# A nanobody against the strand face of a bacterial adhesin domain

The nanobody covered a surface of a bacterial adhesin domain-containing protein built mostly from strands. Valine and methionine side chains formed a hydrophobic patch there, beside an N-terminal strand that offered backbone hydrogen bonds.

Target sequence: MNSFQINSLNLTEAGSGTVERCLDSKGQMHVRNQVGKLRIDSETGATEMEVSRGLSDAVYVDVATGNMIHENTVGSIRFRTDSTGTVMEHLL

Starting nanobody: EVQLVESGGGLVQPGRSLTLSCAASGFSISGMFMGWYRQAPGKQRELVAAIVDDIIINADSVKGRFTISRDNAKNSIYLQMNSLRPEDTALYYCAAVDSSVVQQYWGQGTQVTVSS

Co-folded model of the target and the binder:
Amino acid sequence: MNSFQINSLNLTEAGSGTVERCLDSKGQMHVRNQVGKLRIDSETGATEMEVSRGLSDAVYVDVATGNMIHENTVGSIRFRTDSTGTVMEHLL
Amino acid sequence: EVQLVESGGGLVQPGRSLTLSCAASGFSISGMFMGWYRQAPGKQRELVAAIVDDIIINADSVKGRFTISRDNAKNSIYLQMNSLRPEDTALYYCAAVDSSVVQQYWGQGTQVTVSS
């Protein structure tokens, strides 16, 4: 298990960021909290950094590995693609 | 052409210090994700420290001992490594993501060996 220290950021405070909930095609629930460019998934422990944001797409870096994650969202459906493949997510 | 060139590695005794440098060329590091990763023989590559804007992330294994920093004027990042231990022995890589063209870059790595 990788664990990290982040300089003094409190991601649980109301009004400082966004929370997004989704269910992926493998049945995993995700609860992602994003404050600025930093996104943390409280269900999986994943820590990601936003490096590009467009209208329907975004690119993140998985901080633990340094690998890129490409996201493309159409309506309530998001496709996430990394080096292992693509997973579909339904935004709740 | 984008390049990341690490330097500053070497053989040192336990408890000593080293400073690693990563000089970037071909893009500006200002505002970009930059990080130090390391890989020891037979192990997976792991995060050491990363920086973007005012956010600094450190691996727990180096907390209080290693400090990442960025100097935009020199287009470089650094890793100050204090209180080195044998388990810090690894090839240390600089990584960057240039968000203006959505491209990821890695350096060739610099070897740090901590041994009596």

All structures and effects were computed, and none was measured by experiment. Numbering runs sequentially along each chain and follows no antibody scheme.

At the start, the binder's CDR2 lay along the target's N-terminal segment, and its Asp53 formed a salt bridge with target Lys37. CDR1 and CDR3 covered target Met49, Val51, Val59, Val61 and Met68, while framework residues met the target from Val63 to Gly66. Every swap was made in the binder, and each design was compared with the parent sequence, meaning the best one up to that point.

## The central patch and the neighbouring CDR2

With leucine in place of Phe33 and alanine in place of Val102, predicted affinity slipped. Phe33 had rested on target Met49 and Val61, and Val102 on target Val59. Both swaps removed hydrophobic bulk, but the design gave no reliable model in which to check the consequences.

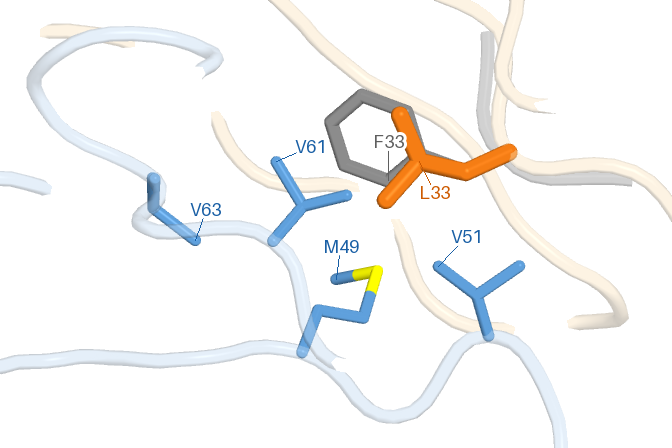
Leucine (orange) in place of Phe33 (gray), with target Met49, Val51, Val61 and Val63 in blue. These views use one predicted model apiece and draw its polar contacts as dashes; only those that persist from model to model count as bonds in the text.

Asparagine in place of Asp54, with leucine in place of Ile57, seemed to hurt modelled binding. Asp54 had only grazed target Asn7, whereas Ile57 had sat against target Phe4 and Val63. The variant could not be placed with confidence, so the cause remained open.

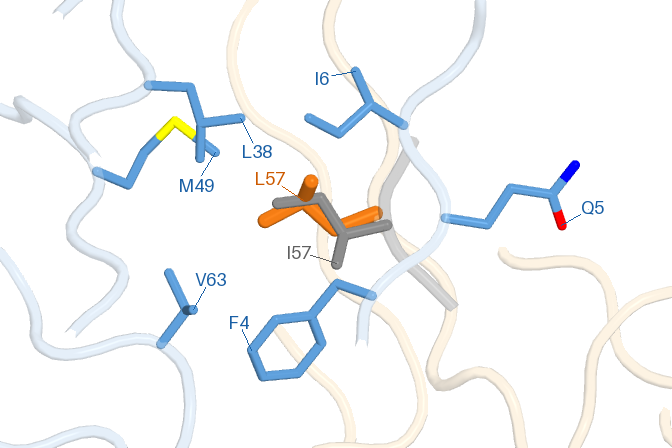
Leucine in place of Ile57, near target Phe4, Ile6, Met49 and Val63.

Applied together, isoleucine in place of Phe33 and threonine in place of Ile56 were predicted to be detrimental. Ile56 had bonded to target Asn7 through its backbone, as threonine also could. Losing the ring over target Met49 and Val61 was a plausible cost, though no dependable structure supported that reading.

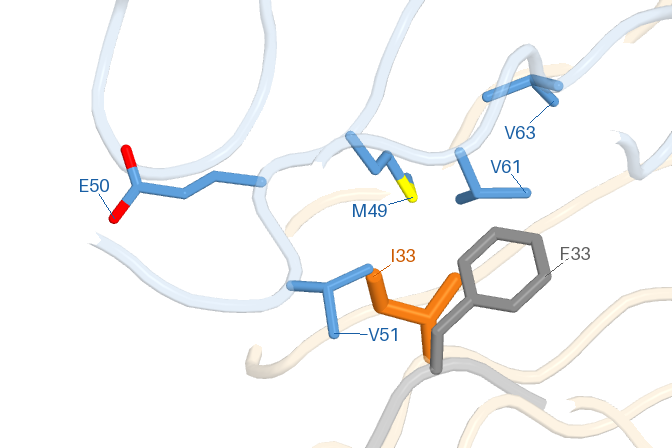
Isoleucine in place of Phe33, near target Met49, Val51 and Val61.

Predicted affinity for the design with leucine in place of Val52 went up sharply. Both side chains lay against target Met49, but new contacts appeared elsewhere: binder Ile57 with target Ile6, binder Ser99 with target Val59, and binder Val102 with target Met68. Leucine's longer reach may have seated both CDR2 and CDR3 more snugly. This design became the parent sequence.

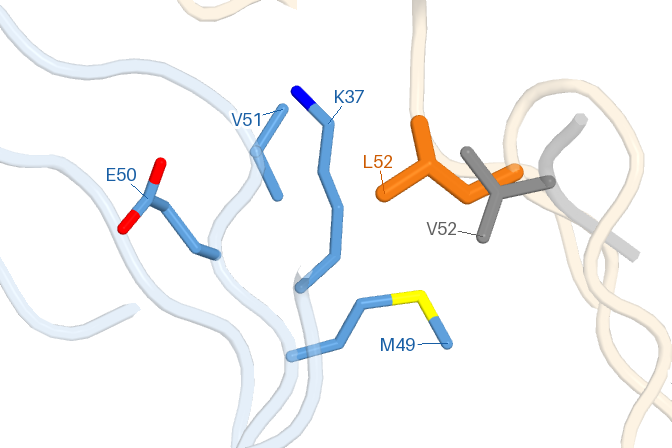
Leucine in place of Val52, near target Lys37, Met49 and Val51.

## The edge strand and the valine-rich centre

Where tyrosine stood in place of Asn58, computed affinity was roughly preserved. Asn58 had shared a backbone hydrogen bond with target Gln5, which tyrosine merely brushed. Binder Asp60 loosened from target Ser3 and Phe4, while binder Leu47 gained target Val63 and Ala64, perhaps in compensation. The swap was not kept.

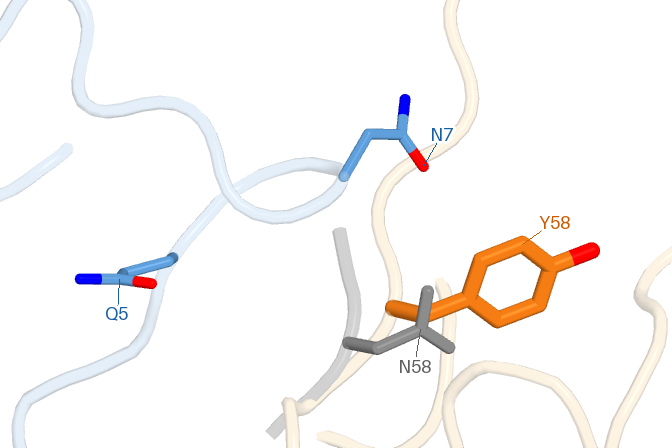
Tyrosine in place of Asn58, beside target Gln5 and Asn7.

Tryptophan in place of Phe33, with methionine in place of Val97, appeared to hurt predicted binding. Tryptophan kept the parent's contacts with target Met49, Val51 and Val61 and added Val63. Methionine, like valine, met target Val61 and Met68. Binder Ile56 lost its packing against target Asn7, suggesting that extra bulk in the centre disturbed the edge.

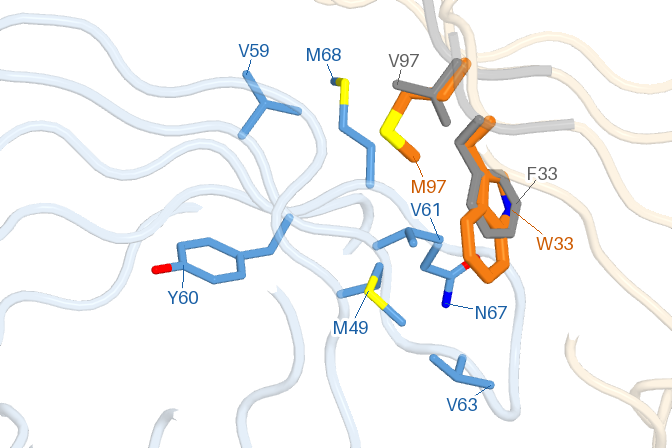
Tryptophan in place of Phe33 and methionine in place of Val97, over target Met49, Val61, Val63 and Met68.

Leucine in place of Phe33 and glutamate in place of Gln103 were together predicted to be detrimental. Leucine reached the same target residues as the ring, and position 103 still only skimmed target Met68. Although binder Leu47 gained contacts, others with target Lys37, Asn7 and Val59 fell away, possibly reflecting looser seating of the loops.

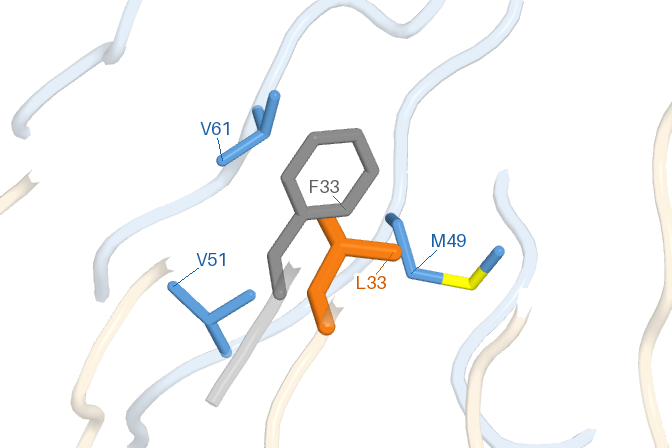
Leucine in place of Phe33, against target Met49, Val51 and Val61.

## CDR2 and the rim of CDR1

Predicted affinity with leucine in place of Asp54 stayed about the same. Neither residue held a steady contact with the target, which may explain why trading a charge for a hydrophobic group mattered little. Binder Ile57 lost touch with target Ile6, and the parent sequence was retained.

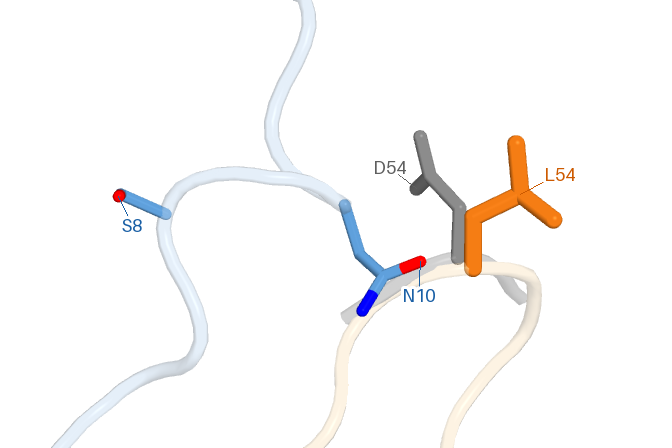
Leucine in place of Asp54, with target Ser8 and Asn10.

Where tyrosine was put in place of Ile55, modelled affinity was essentially preserved. Isoleucine had leaned on target Lys37. Tyrosine did too, while also hydrogen bonding to that residue's backbone and reaching target Met49. The added contacts brought no evident benefit, and the swap was left behind.

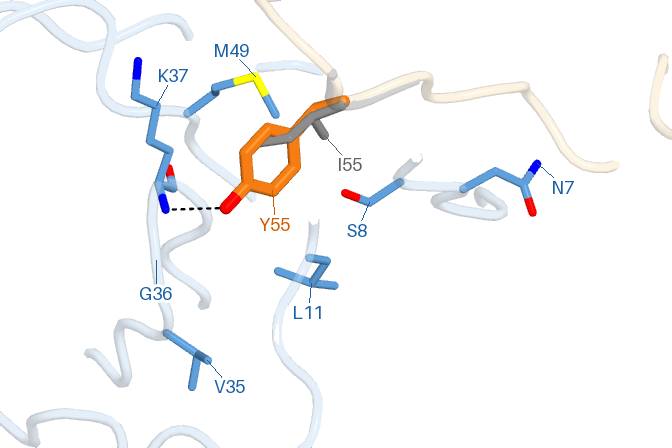
Tyrosine in place of Ile55, near target Gly36, Lys37 and Met49.

Glutamine in place of Met32, with threonine in place of Asn58, seemed to help predicted binding. Met32 had made no lasting contact, and glutamine lightly touched target Val51, which binder Phe33 gave up. Threonine kept the backbone bond to target Gln5. Its preference for strand conformations may have steadied that pairing, but neither swap was tested alone. Both entered the parent sequence.

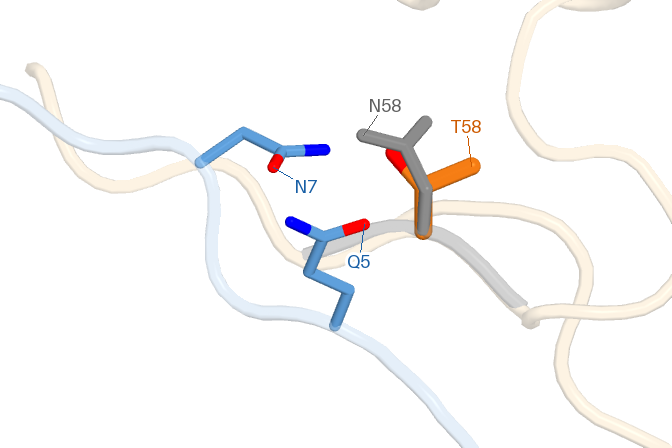
Threonine in place of Asn58, beside target Gln5 and Asn7.

Applied to this new parent, leucine in place of Ile56 was predicted to be about neutral and was not adopted. The bond to target Asn7 survived, as might be expected of one made between backbones. Binder Ser99 lost contact with target Val51 at no apparent cost.

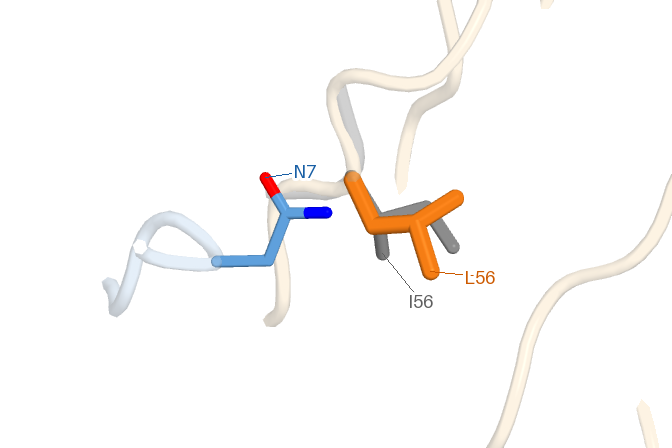
Leucine in place of Ile56, beside target Asn7.

## CDR3 and CDR1 over the hydrophobic strands

Predicted affinity with leucine in place of both Ser99 and Val102 went down steeply. Leu99 kept serine's contacts with target Val51 and Val59 and added target Ser52. Val102 had nestled among target Val59, Met68 and His70, but Leu102 only grazed the first two. The larger side chains may have propped CDR3 away from the surface.

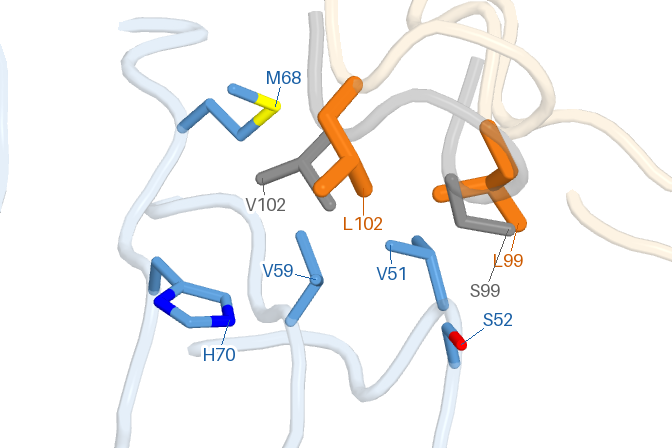
Leucines in place of Ser99 and Val102, near target Val51, Ser52, Val59, Met68 and His70.

With methionine in place of Ile56 and phenylalanine in place of Val97, computed affinity slipped. Met56 retained the backbone bond to target Asn7, and Phe97 extended beyond target Val61 and Met68 to Gly66. Binder Tyr37 lost its hydrogen bond to that glycine, and binder Ser99 left target Val51 and Val59. Crowding by the ring may have outweighed new framework bonds to target Ala64 and Thr65.

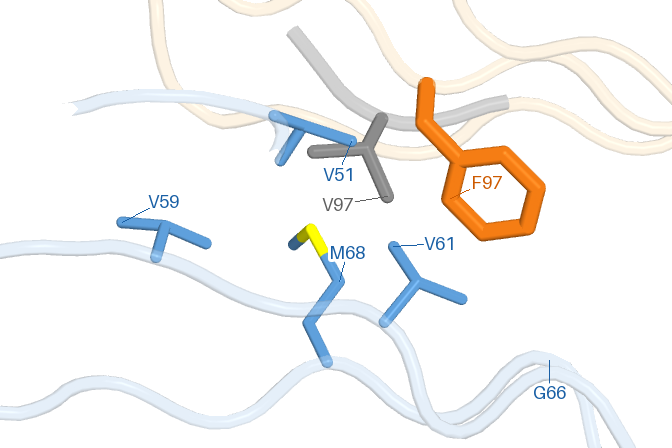
Phenylalanine in place of Val97, near target Val61, Gly66 and Met68.

Leucine in place of Phe33, this time alone, seemed to hurt modelled binding. Leucine still met target Met49 and Val61 and picked up Val51. Despite some framework gains, however, binder Val97 lost target Val61 and Met68, and binder Tyr37 lost its bond to target Gly66. The flat ring probably helped to position these neighbours.

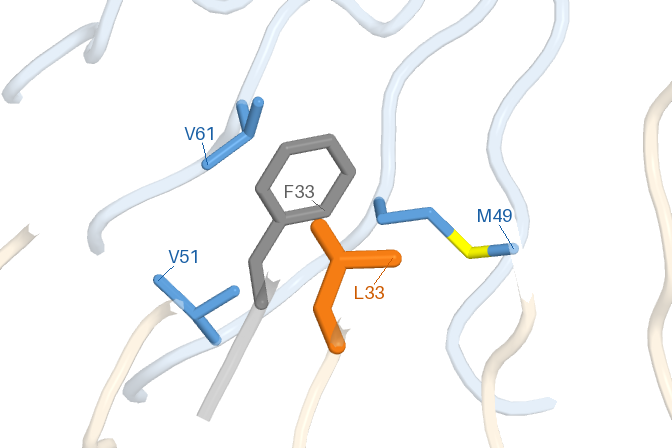
Leucine in place of Phe33, with target Met49, Val51 and Val61.

Leucine in place of Ser99 and tyrosine in place of Val102 were together predicted to be strongly detrimental. Leu99 again reached target Ser52, while Tyr102 held target Val59 but gave up Met68 and His70. Both designs containing Leu99 also enlarged position 102, so the cost could not be assigned to either site.

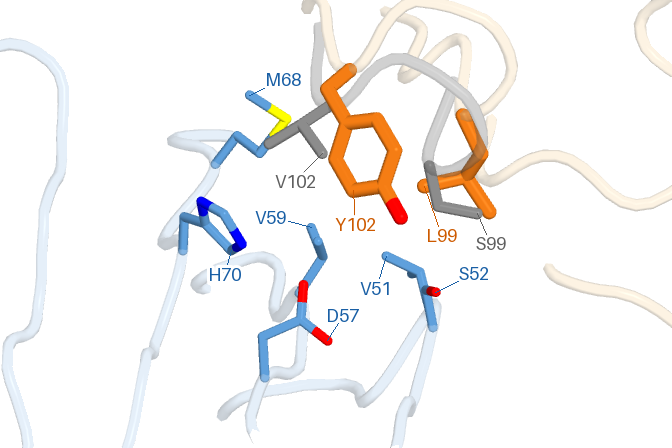
Leucine in place of Ser99 and tyrosine in place of Val102, near target Ser52, Val59, Met68 and His70.

## CDR2 along the target's N-terminus

Predicted affinity with leucine in place of Ile55 and threonine in place of Ala59 went up. Position 55 moved from target Met49 to Phe4, and the light touch of position 59 moved from target Ser3 and Phe4 to Gln5 and Ile6. The strand pairing had apparently slid: the backbone of binder Ile56 left target Asn7 for Asn2 and Phe4. Binder Leu47 exchanged target Phe4 for Ile6 and Ala64, and binder Asp54 reached target Met1. This register may have suited the hydrophobic side chains better. The swaps were carried forward together, their separate contributions unknown.

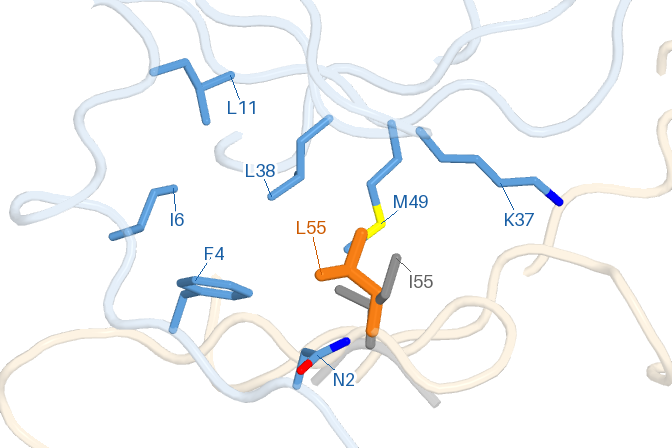
Leucine in place of Ile55, near target Phe4, Ile6, Lys37 and Met49.

With methionine in place of Ile57 and tyrosine in place of Thr59, modelled affinity fell a long way. Met57 kept target Ile6, Met49 and Val63 and added Phe4, Leu38 and Thr47. Tyr59 lay on target Asn2 and Phe4, away from threonine's position by Gln5 and Ile6. The earlier backbone pairing returned and binder Asp54 lost target Met1 and Asn2, so the extra packing seemingly came at the expense of the newer register.

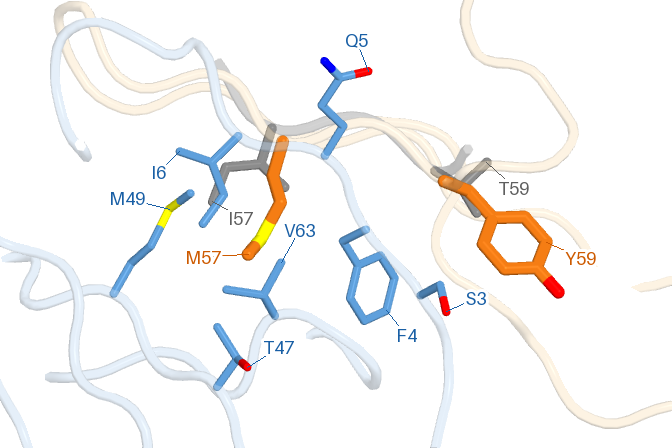
Methionine in place of Ile57 and tyrosine in place of Thr59, near target Phe4, Ile6, Thr47, Met49 and Val63.

Leucine in place of Thr59, with methionine in place of Val97, seemed to hurt predicted binding badly. Met97 kept valine's contacts with target Val61 and Met68, but Leu59 settled on target Asn2 and Phe4, and the binder shifted. Its Ile56 paired with target Asn7 again, and its Leu47 returned to target Phe4. Bulk at position 59 may have favored the earlier register, though methionine could also have contributed.

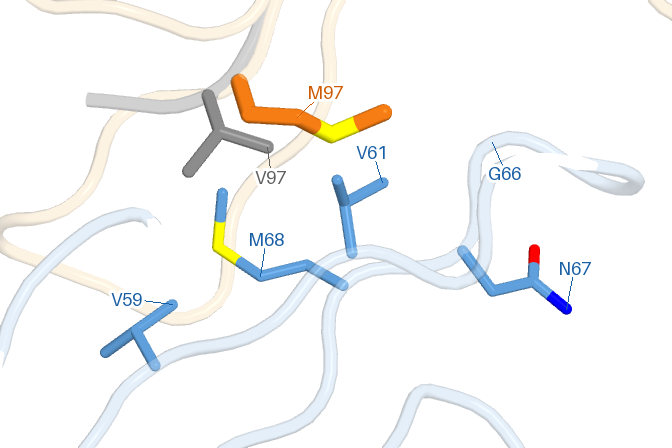
Methionine in place of Val97, near target Val59, Val61 and Met68.

## The interface as a whole

The best design carried glutamine in place of Met32, leucine in place of Val52 and Ile55, and threonine in place of Asn58 and Ala59. It was predicted to bind far better than the start, with a confidently modelled interface.

Final nanobody: EVQLVESGGGLVQPGRSLTLSCAASGFSISGQFMGWYRQAPGKQRELVAAILDDLIITTDSVKGRFTISRDNAKNSIYLQMNSLRPEDTALYYCAAVDSSVVQQYWGQGTQVTVSS

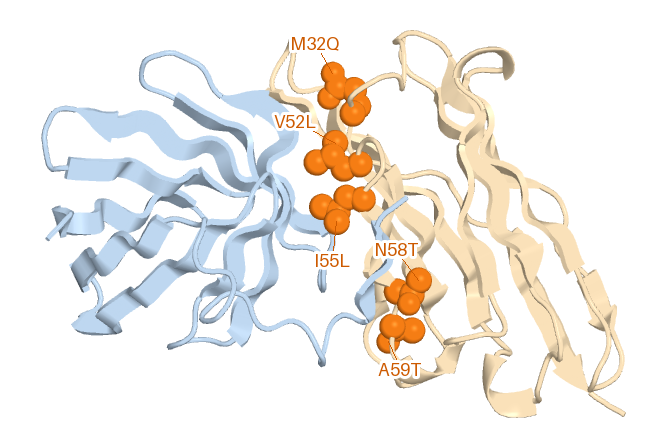
The final complex, with the target pale blue, the binder pale orange and side chains that differ from the start as orange spheres.

The predictions favored a binder that paired CDR2 with the target's N-terminal strand and covered the adjoining patch with closely fitted hydrophobic residues. Binder Leu52, against target Lys37 and Met49, was the only gain traced to a single swap. Binder Ile56 and Thr58 supplied the backbone pairing, Leu55 covered target Phe4, and Ile57 met target Ile6, Met49 and Val63. A small residue such as threonine appeared to suit binder position 59.

Over the patch, the models preferred phenylalanine at binder position 33 and the compact Val97, Ser99 and Val102 in CDR3. The best design also retained polar anchors from binder Asp53 to target Lys37 and from binder Tyr37 to the backbone of target Val63 and Gly66.

The predictions argued against leucine at binder position 33 and, on the evidence of paired swaps only, against other replacements there, changes to Ile57, and bulky residues at 59, 97, 99 and 102. A side chain that touched more of the target often brought no predicted benefit, particularly when its neighbours lost their own contacts.